User: The target is an outer membrane beta-barrel protein from the Bacteroidota/Chlorobiota group.

Target sequence: MKSIFMLLIFYSLTYSQSEFMTGNNLGIGAAYTYSANDISKSSSVEGVITFIGTIDLSLQFSTGTVDINGKTKSSSTTFHFAFNLKRHNPTLNIKFLLGYQAGSIEENYNNAKMNSSGFLVGAGFYPTFIKSQSFFWMGAIELLYGFNSVAPANVPQNSKPIDTRMISVGFNLGSTILPRFILVLSPFISKDLINEEISVFYGISARMIFSFGLIEQ

Starting minibinder: MSKDDKKSDREKRLDELMDKIKEQFLTFFLTYLLKMTDKMDVDFAELMLNLMEWAAKDQGIEDEDIKELLKKLKKKIKKLRKKRDDDDDDDDDD

Computed backbone of the complex, before any changes:
Amino acid sequence: MKSIFMLLIFYSLTYSQSEFMTGNNLGIGAAYTYSANDISKSSSVEGVITFIGTIDLSLQFSTGTVDINGKTKSSSTTFHFAFNLKRHNPTLNIKFLLGYQAGSIEENYNNAKMNSSGFLVGAGFYPTFIKSQSFFWMGAIELLYGFNSVAPANVPQNSKPIDTRMISVGFNLGSTILPRFILVLSPFISKDLINEEISVFYGISARMIFSFGLIEQ
Amino acid sequence: MSKDDKKSDREKRLDELMDKIKEQFLTFFLTYLLKMTDKMDVDFAELMLNLMEWAAKDQGIEDEDIKELLKKLKKKIKKLRKKRDDDDDDDDDD
């Protein structure tokens, strides 16, 4: 039983937006993420709402392919709730995350369909290296653990627990291009800590953030 | 300067509210984590515990409920690690 089902969640790591904001009452953002390794590719889109630079709520839709047994396609929807413990810290932001994912995996070789769902817990560290009025450069270290249940779509009672455990390391490079509009590019690498045979993933996120009540007024 | 003082007071009150919510969120998160450690890889659980202990110390969190939950989680992870180490040694020796 190869753990190809673990790819549904991990390549959709969230770079939420509270760590990019200072003194804002409300932020709304969207992100696109692409990641890949030697056998897989994934894309995701995400919407995020941030309150007072502290609470992130996000909804993420992901799709991916794994080149095993002729090709496996996956899709998932993930909800994230994150809380920034060091809100407005100029040098370090620390977040803890709870989430829930639901998705499916379809093997093209045999037309088999598997459904997955589960709860996620995570933590993130975002040290600030450079911050100015119009530009910032942060690190991003994120950990994610998923308690997933996977079952054949036609036999849902045959569910099996499949855990996911990811670490991600990257950068957040942001710029204010217009008043209240922030663009962030986030290159990263990530690794599955349970399945050592799975190669390192590399990816990039592009994020747009619109903020209300910014300091610029 | 009174308007600036009023805005600063509002921000301070919001920060105090968010600090209380922060402690409640940590309590909920630790309670959930404590319940789920039996199903979690012990190495990852220990990493999460160490990060949460560091974060709580860095933030100056003195809530006794949070400290008690951290102690319970630490004890549970220590027990789970001993069980896994004993099982691994038995398999290797046999």

Model: None of these binders has been made or tested; their structures and binding effects are all predictions.

User: In the first step, what's the likely effect of the binder substitutions M18L and Q59E?

Model: Likely no real change. M18L keeps a hydrophobic side chain in helix 1, and Q59E adds negative charge to helix 2. Neither version docks reliably, so contacts cannot explain the result. The starting design stays.

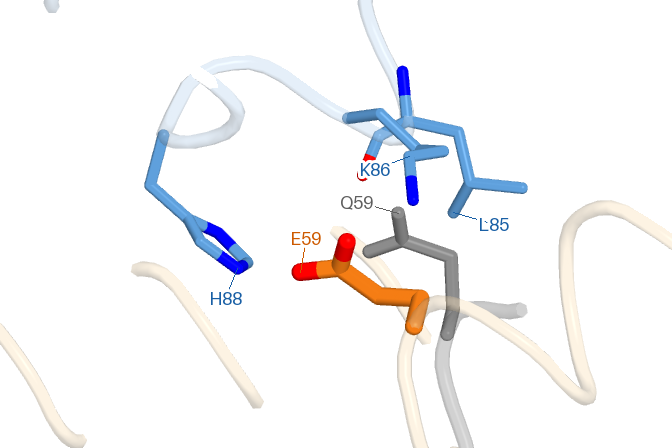
Q59E near target L85, K86 and H88, with the old side chain gray, the new one orange and target residues blue. The close-ups each come from a single predicted structure, whose polar contacts are dashed; the text counts only contacts that most of the models share.

User: With D19N and D94N, is the binder predicted to hold on as well as before?

Model: Yes, about as well, by prediction. These remove negative charges from helix 1 and the tail, but there is still no dependable binding position. Neither is kept.

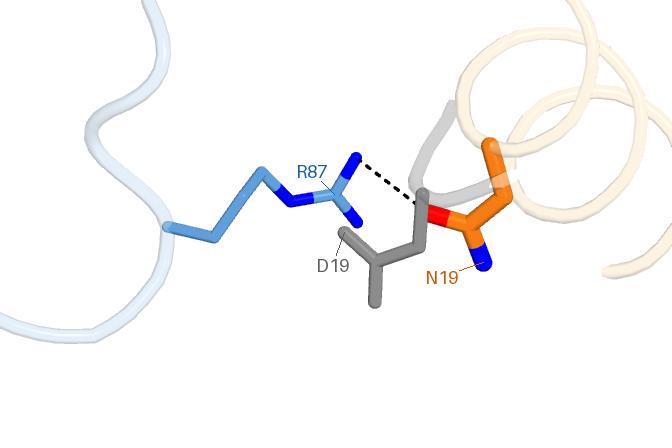
D19N with target R87.

User: Is the variant with K22V and F25M expected to bind less well than the best design so far?

Model: No, better binding is expected, and a defined complex now emerges. In helix 1, V22 rests against target L85, and M25 against target F81 and F83. Shedding a charge and trading a rigid ring for a flexible chain may suit this greasy patch, though their contributions can't be separated. Both carry forward.

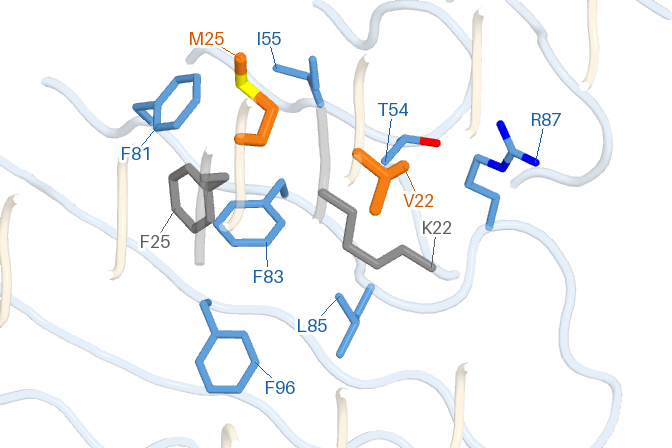
K22V and F25M with target F81, F83 and L85.

User: Is the variant with M18K and D41L predicted to be a stronger binder?

Model: No, it is predicted to be far weaker and no longer docks convincingly. Binder M18 lies against target I52 and R87, where lysine would bring like charges together. Binder D41, in the loop between the helices, forms a salt bridge with target R165 that leucine cannot. Either could be responsible, and both are dropped.

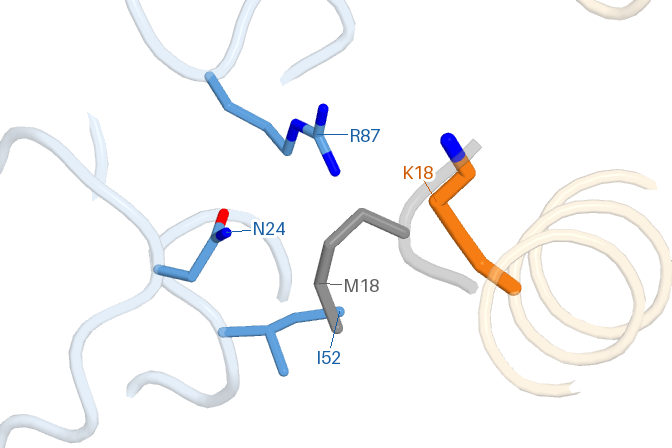
M18K, laid onto the earlier design's pose, with target N24, I52 and R87.

User: Are M18L and M52L bad news for predicted binding?

Model: No, good news: predicted binding rises. L18 keeps methionine's contacts with target I52 and R87 and adds target N24. In helix 2, L52 meets target F96 as M52 did. Leucine is less floppy, which may help now that the binder has a place to sit, unlike in the first step. This becomes the best design so far.

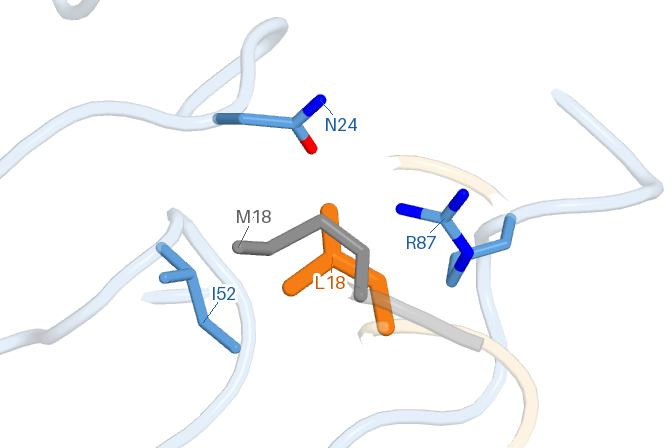
M18L with target N24, I52 and R87.

User: What's the likely effect of L18F and L51R?

Model: Likely a large loss in predicted binding, with no reliable docking left. Phenylalanine may be too bulky for L18's place among target N24, I52 and R87. Arginine puts a charge where L51, in helix 2, makes a nonpolar contact with target A123. Both leucines stay.

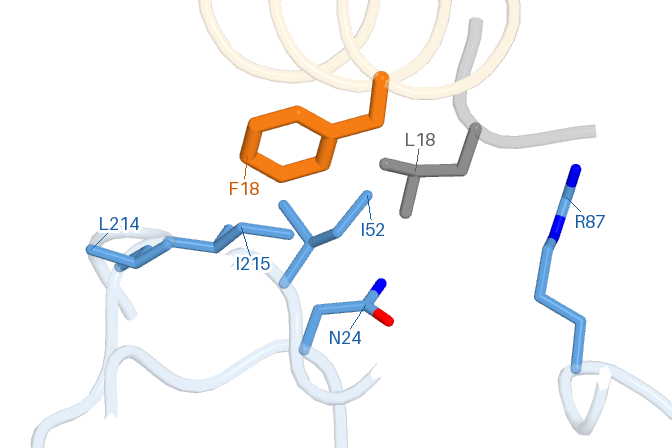
L18F with target N24, I52 and R87.

User: Does the modelled variant with D15A and D58L still hold onto the target as well?

Model: No, it is expected to hold on less well. In helix 1, alanine gives up D15's salt bridge with target R87. In helix 2, L58 trades D58's hydrogen bond to target N89 for a faint brush with target L92 and I94. Binder W54 also loses target I94. These losses apparently outweigh any relief from removing D15's charge near target E216, so the aspartates remain.

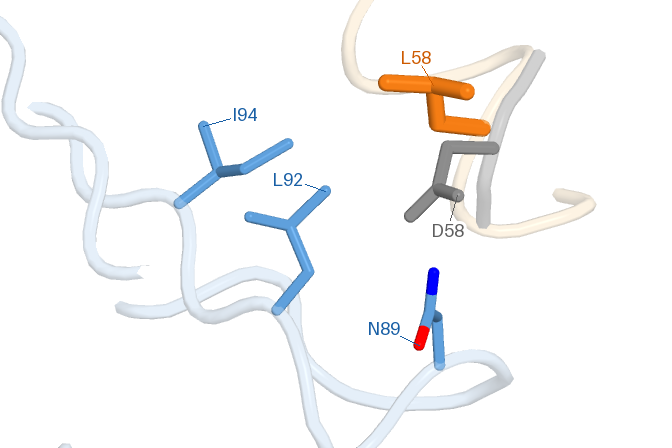
D58L with target N89, L92 and I94.

User: Is weaker binding expected from L26D with L47F?

Model: No, comparable binding is expected. In helix 1, D26 touches target L85 instead of the F83 and F96 that leucine reaches. In helix 2, F47 keeps L47's contact with target L143. Elsewhere, binder F28 and W54 lose some packing, and Q59's hydrogen bonding shifts. The contacts don't explain why a charge is tolerated beside this greasy patch. Neither substitution is kept.

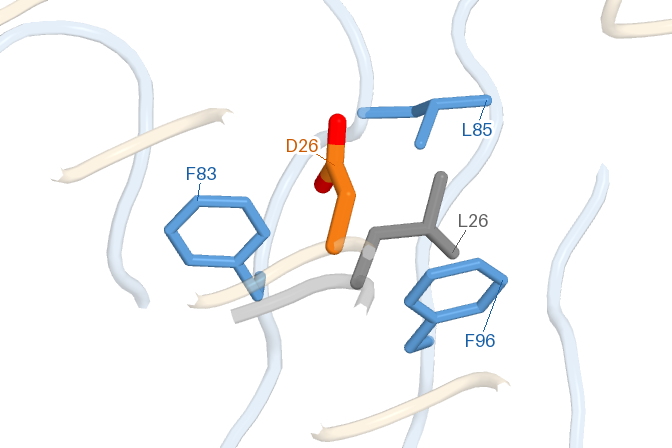
L26D with target F83, L85 and F96.

User: Are F29M and F44M predicted to make a stronger binder?

Model: No, a far weaker one is predicted, without a settled binding position. F29 in helix 1 sits against target F83, F96 and L98, and F44 in helix 2 against target L143, L144 and Y145. Methionine is hydrophobic too, so the broad, flat shape of one or both rings probably matters. Both phenylalanines stay.

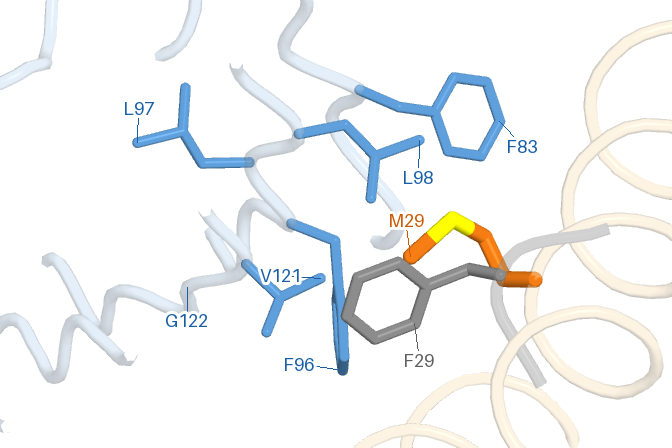
F29M with target F83, F96 and L98.

User: Is F28V with Q59E bad news for predicted binding?

Model: No, very good news: predicted binding rises sharply. E59 replaces glutamine's hydrogen bonds to the backbone of target L85 and H88 with a salt bridge to target K86. In helix 1, V28 only grazes target L98, which F28 leans on. The helix seems to resettle: binder E11 reaches target I215, D19 hydrogen-bonds to target H88, and L18 moves from target I52 to F51. Charge pairing and reduced bulk may both help, although Q59E brought no gain in the undocked first step. Both carry forward.

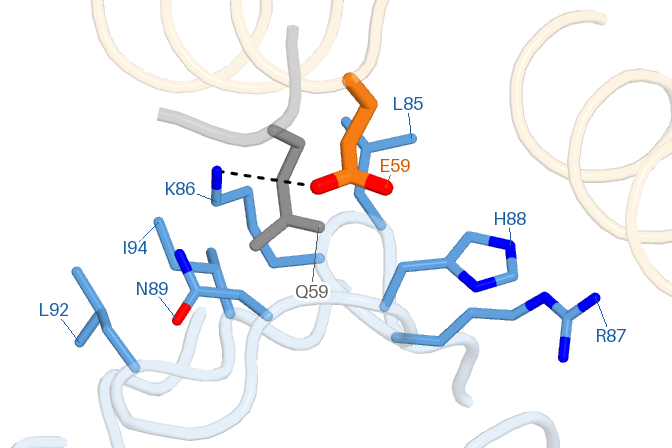
Q59E with target L85, K86 and H88.

User: What's the likely effect of M25F and A55V?

Model: Likely a large loss in predicted binding. Both larger side chains add contacts: binder F25 reaches target I55 as well as F81 and F83, and binder V55, in helix 2, reaches target I94 as well as L85 and K86. Yet binder E11, L18 and W54 lose their hold on target I215, F51 and K86, respectively. The extra bulk may push the helices out of place. Both are dropped.

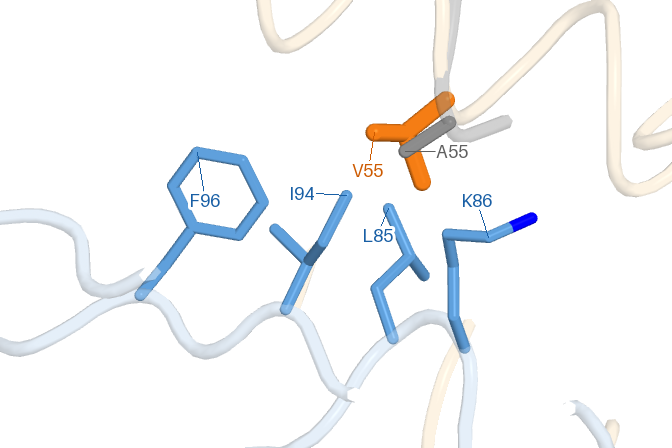
A55V with target L85, K86 and I94.

User: With V22K and F29Y, does the modelled binder hold on as well as before?

Model: No, the predicted hold is much weaker. Y29 keeps phenylalanine's packing and adds hydrogen bonds to the backbone of target L97 and G122. K22 still touches target L85, but returns a charge to that nonpolar spot. Meanwhile, binder D15 loses its salt bridge with target R87. The lysine, the cost of burying a hydroxyl, or both may outweigh the new bonds. Neither is kept.

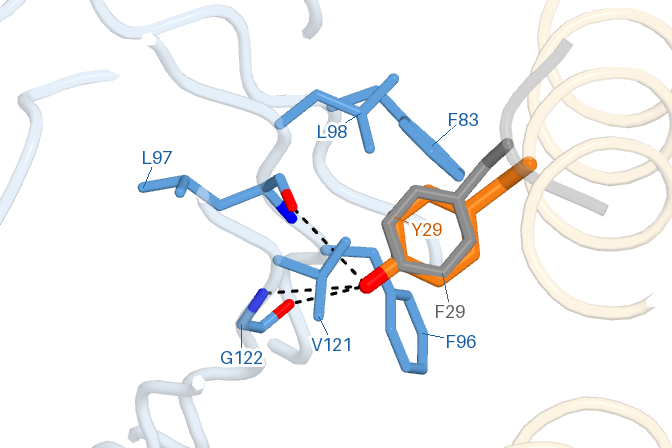
F29Y with target F96, L97 and G122.

User: Is weaker binding expected from D15E with V28Y?

Model: Yes, much weaker binding is expected. D15 holds target R87 through a salt bridge and a backbone hydrogen bond, whereas the longer E15 hardly reaches it, so the right charge seems insufficient. Y28 brings back a large ring without finding a lasting partner, and binder D19 loses its bond to target H88. D15 and V28 stay.

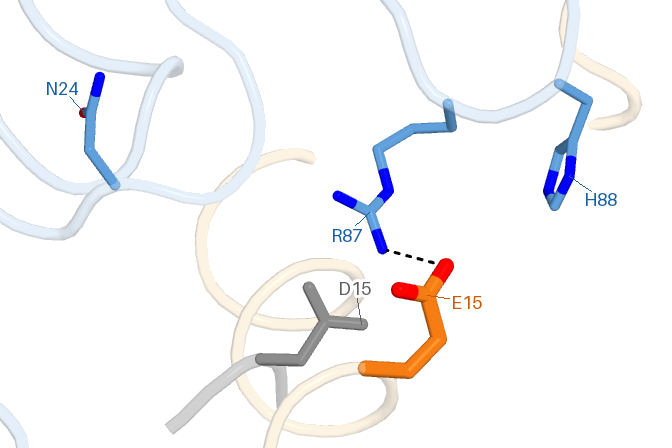
D15E with target R87 and H88.

User: Is the variant with K3Y and Y32F predicted to be a stronger binder?

Model: Yes, it is predicted to be stronger. Both sit in helix 1. Position 3 has no lasting target contact either way, while F32 meets target L98, F119 and V121 just as Y32 does. Removing a hydroxyl plausibly suits these nonpolar neighbors, but the contacts show no gain, and K3Y may contribute. Both carry forward.

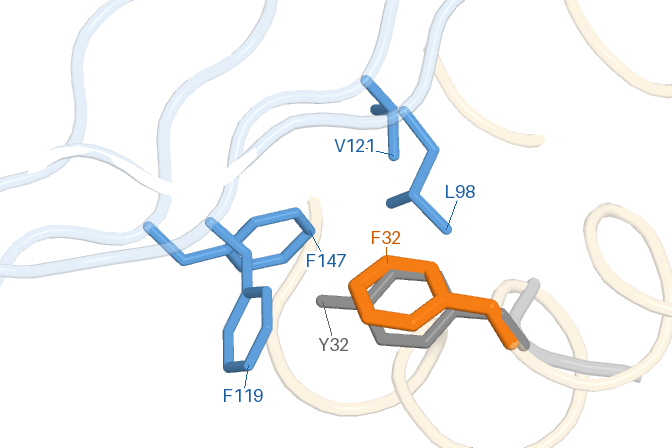
Y32F with target L98, F119 and V121.

User: Are M1S and K7M bad news for predicted binding?

Model: No, the prediction is neutral. The binder's first residue has no stable target contact in either form. Early in helix 1, K7 skims target I215 and M7 skims target E216, so both positions seem peripheral. Neither substitution is kept.

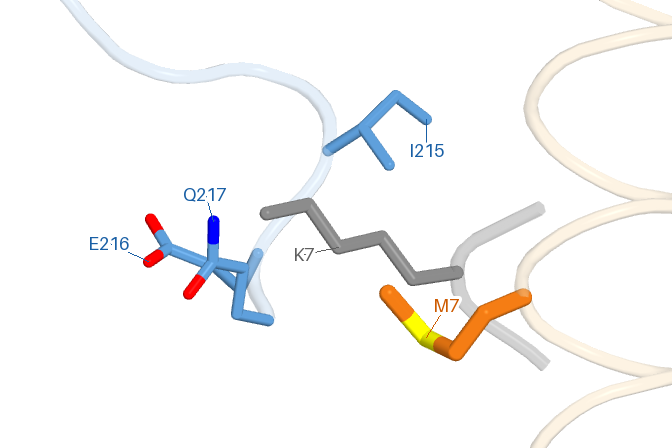
K7M with target I215 and E216.

User: Which design is best overall, and what does this target want?

Model: The best carries K3Y, M18L, K22V, F25M, F28V, Y32F, M52L and Q59E. It docks confidently and is predicted to bind far better than the start.

Final sequence: MSYDDKKSDREKRLDELLDKIVEQMLTVFLTFLLKMTDKMDVDFAELMLNLLEWAAKDEGIEDEDIKELLKKLKKKIKKLRKKRDDDDDDDDDD

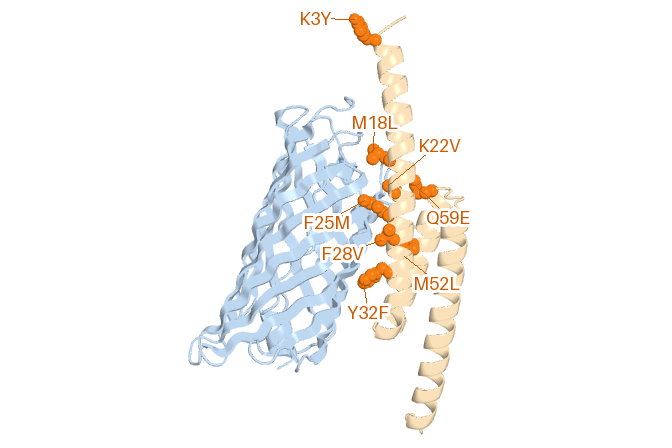
The whole final complex, with the target pale blue, the binder pale orange and side chains that differ from the start as orange spheres.

The predictions favor two helices laying hydrophobic side chains across the target's strands. At the center are binder M25 on target F81 and F83, F29 on target F83, F96 and L98, and F32 on target L98, F119 and V121. Binder L18 covers target N24 and F51, F44 meets target Y145, and M48, L51 and L52 gather around target F96.

Around that core, they favor acidic residues facing the target's positive charges: binder D15 and D19 at target R87, D58 and E59 at target K86, and D41 at target R165. Aspartate looks the best fit at 15, and small nonpolar side chains at 22, 28 and 55.

Since substitutions come in pairs, the cautions are inferences. The predictions argue against positive charge at binder positions 18, 22 and 51, extra bulk at 18, 25, 28 and 55, replacing the phenylalanines at 29 and 44, and giving up the salt bridges.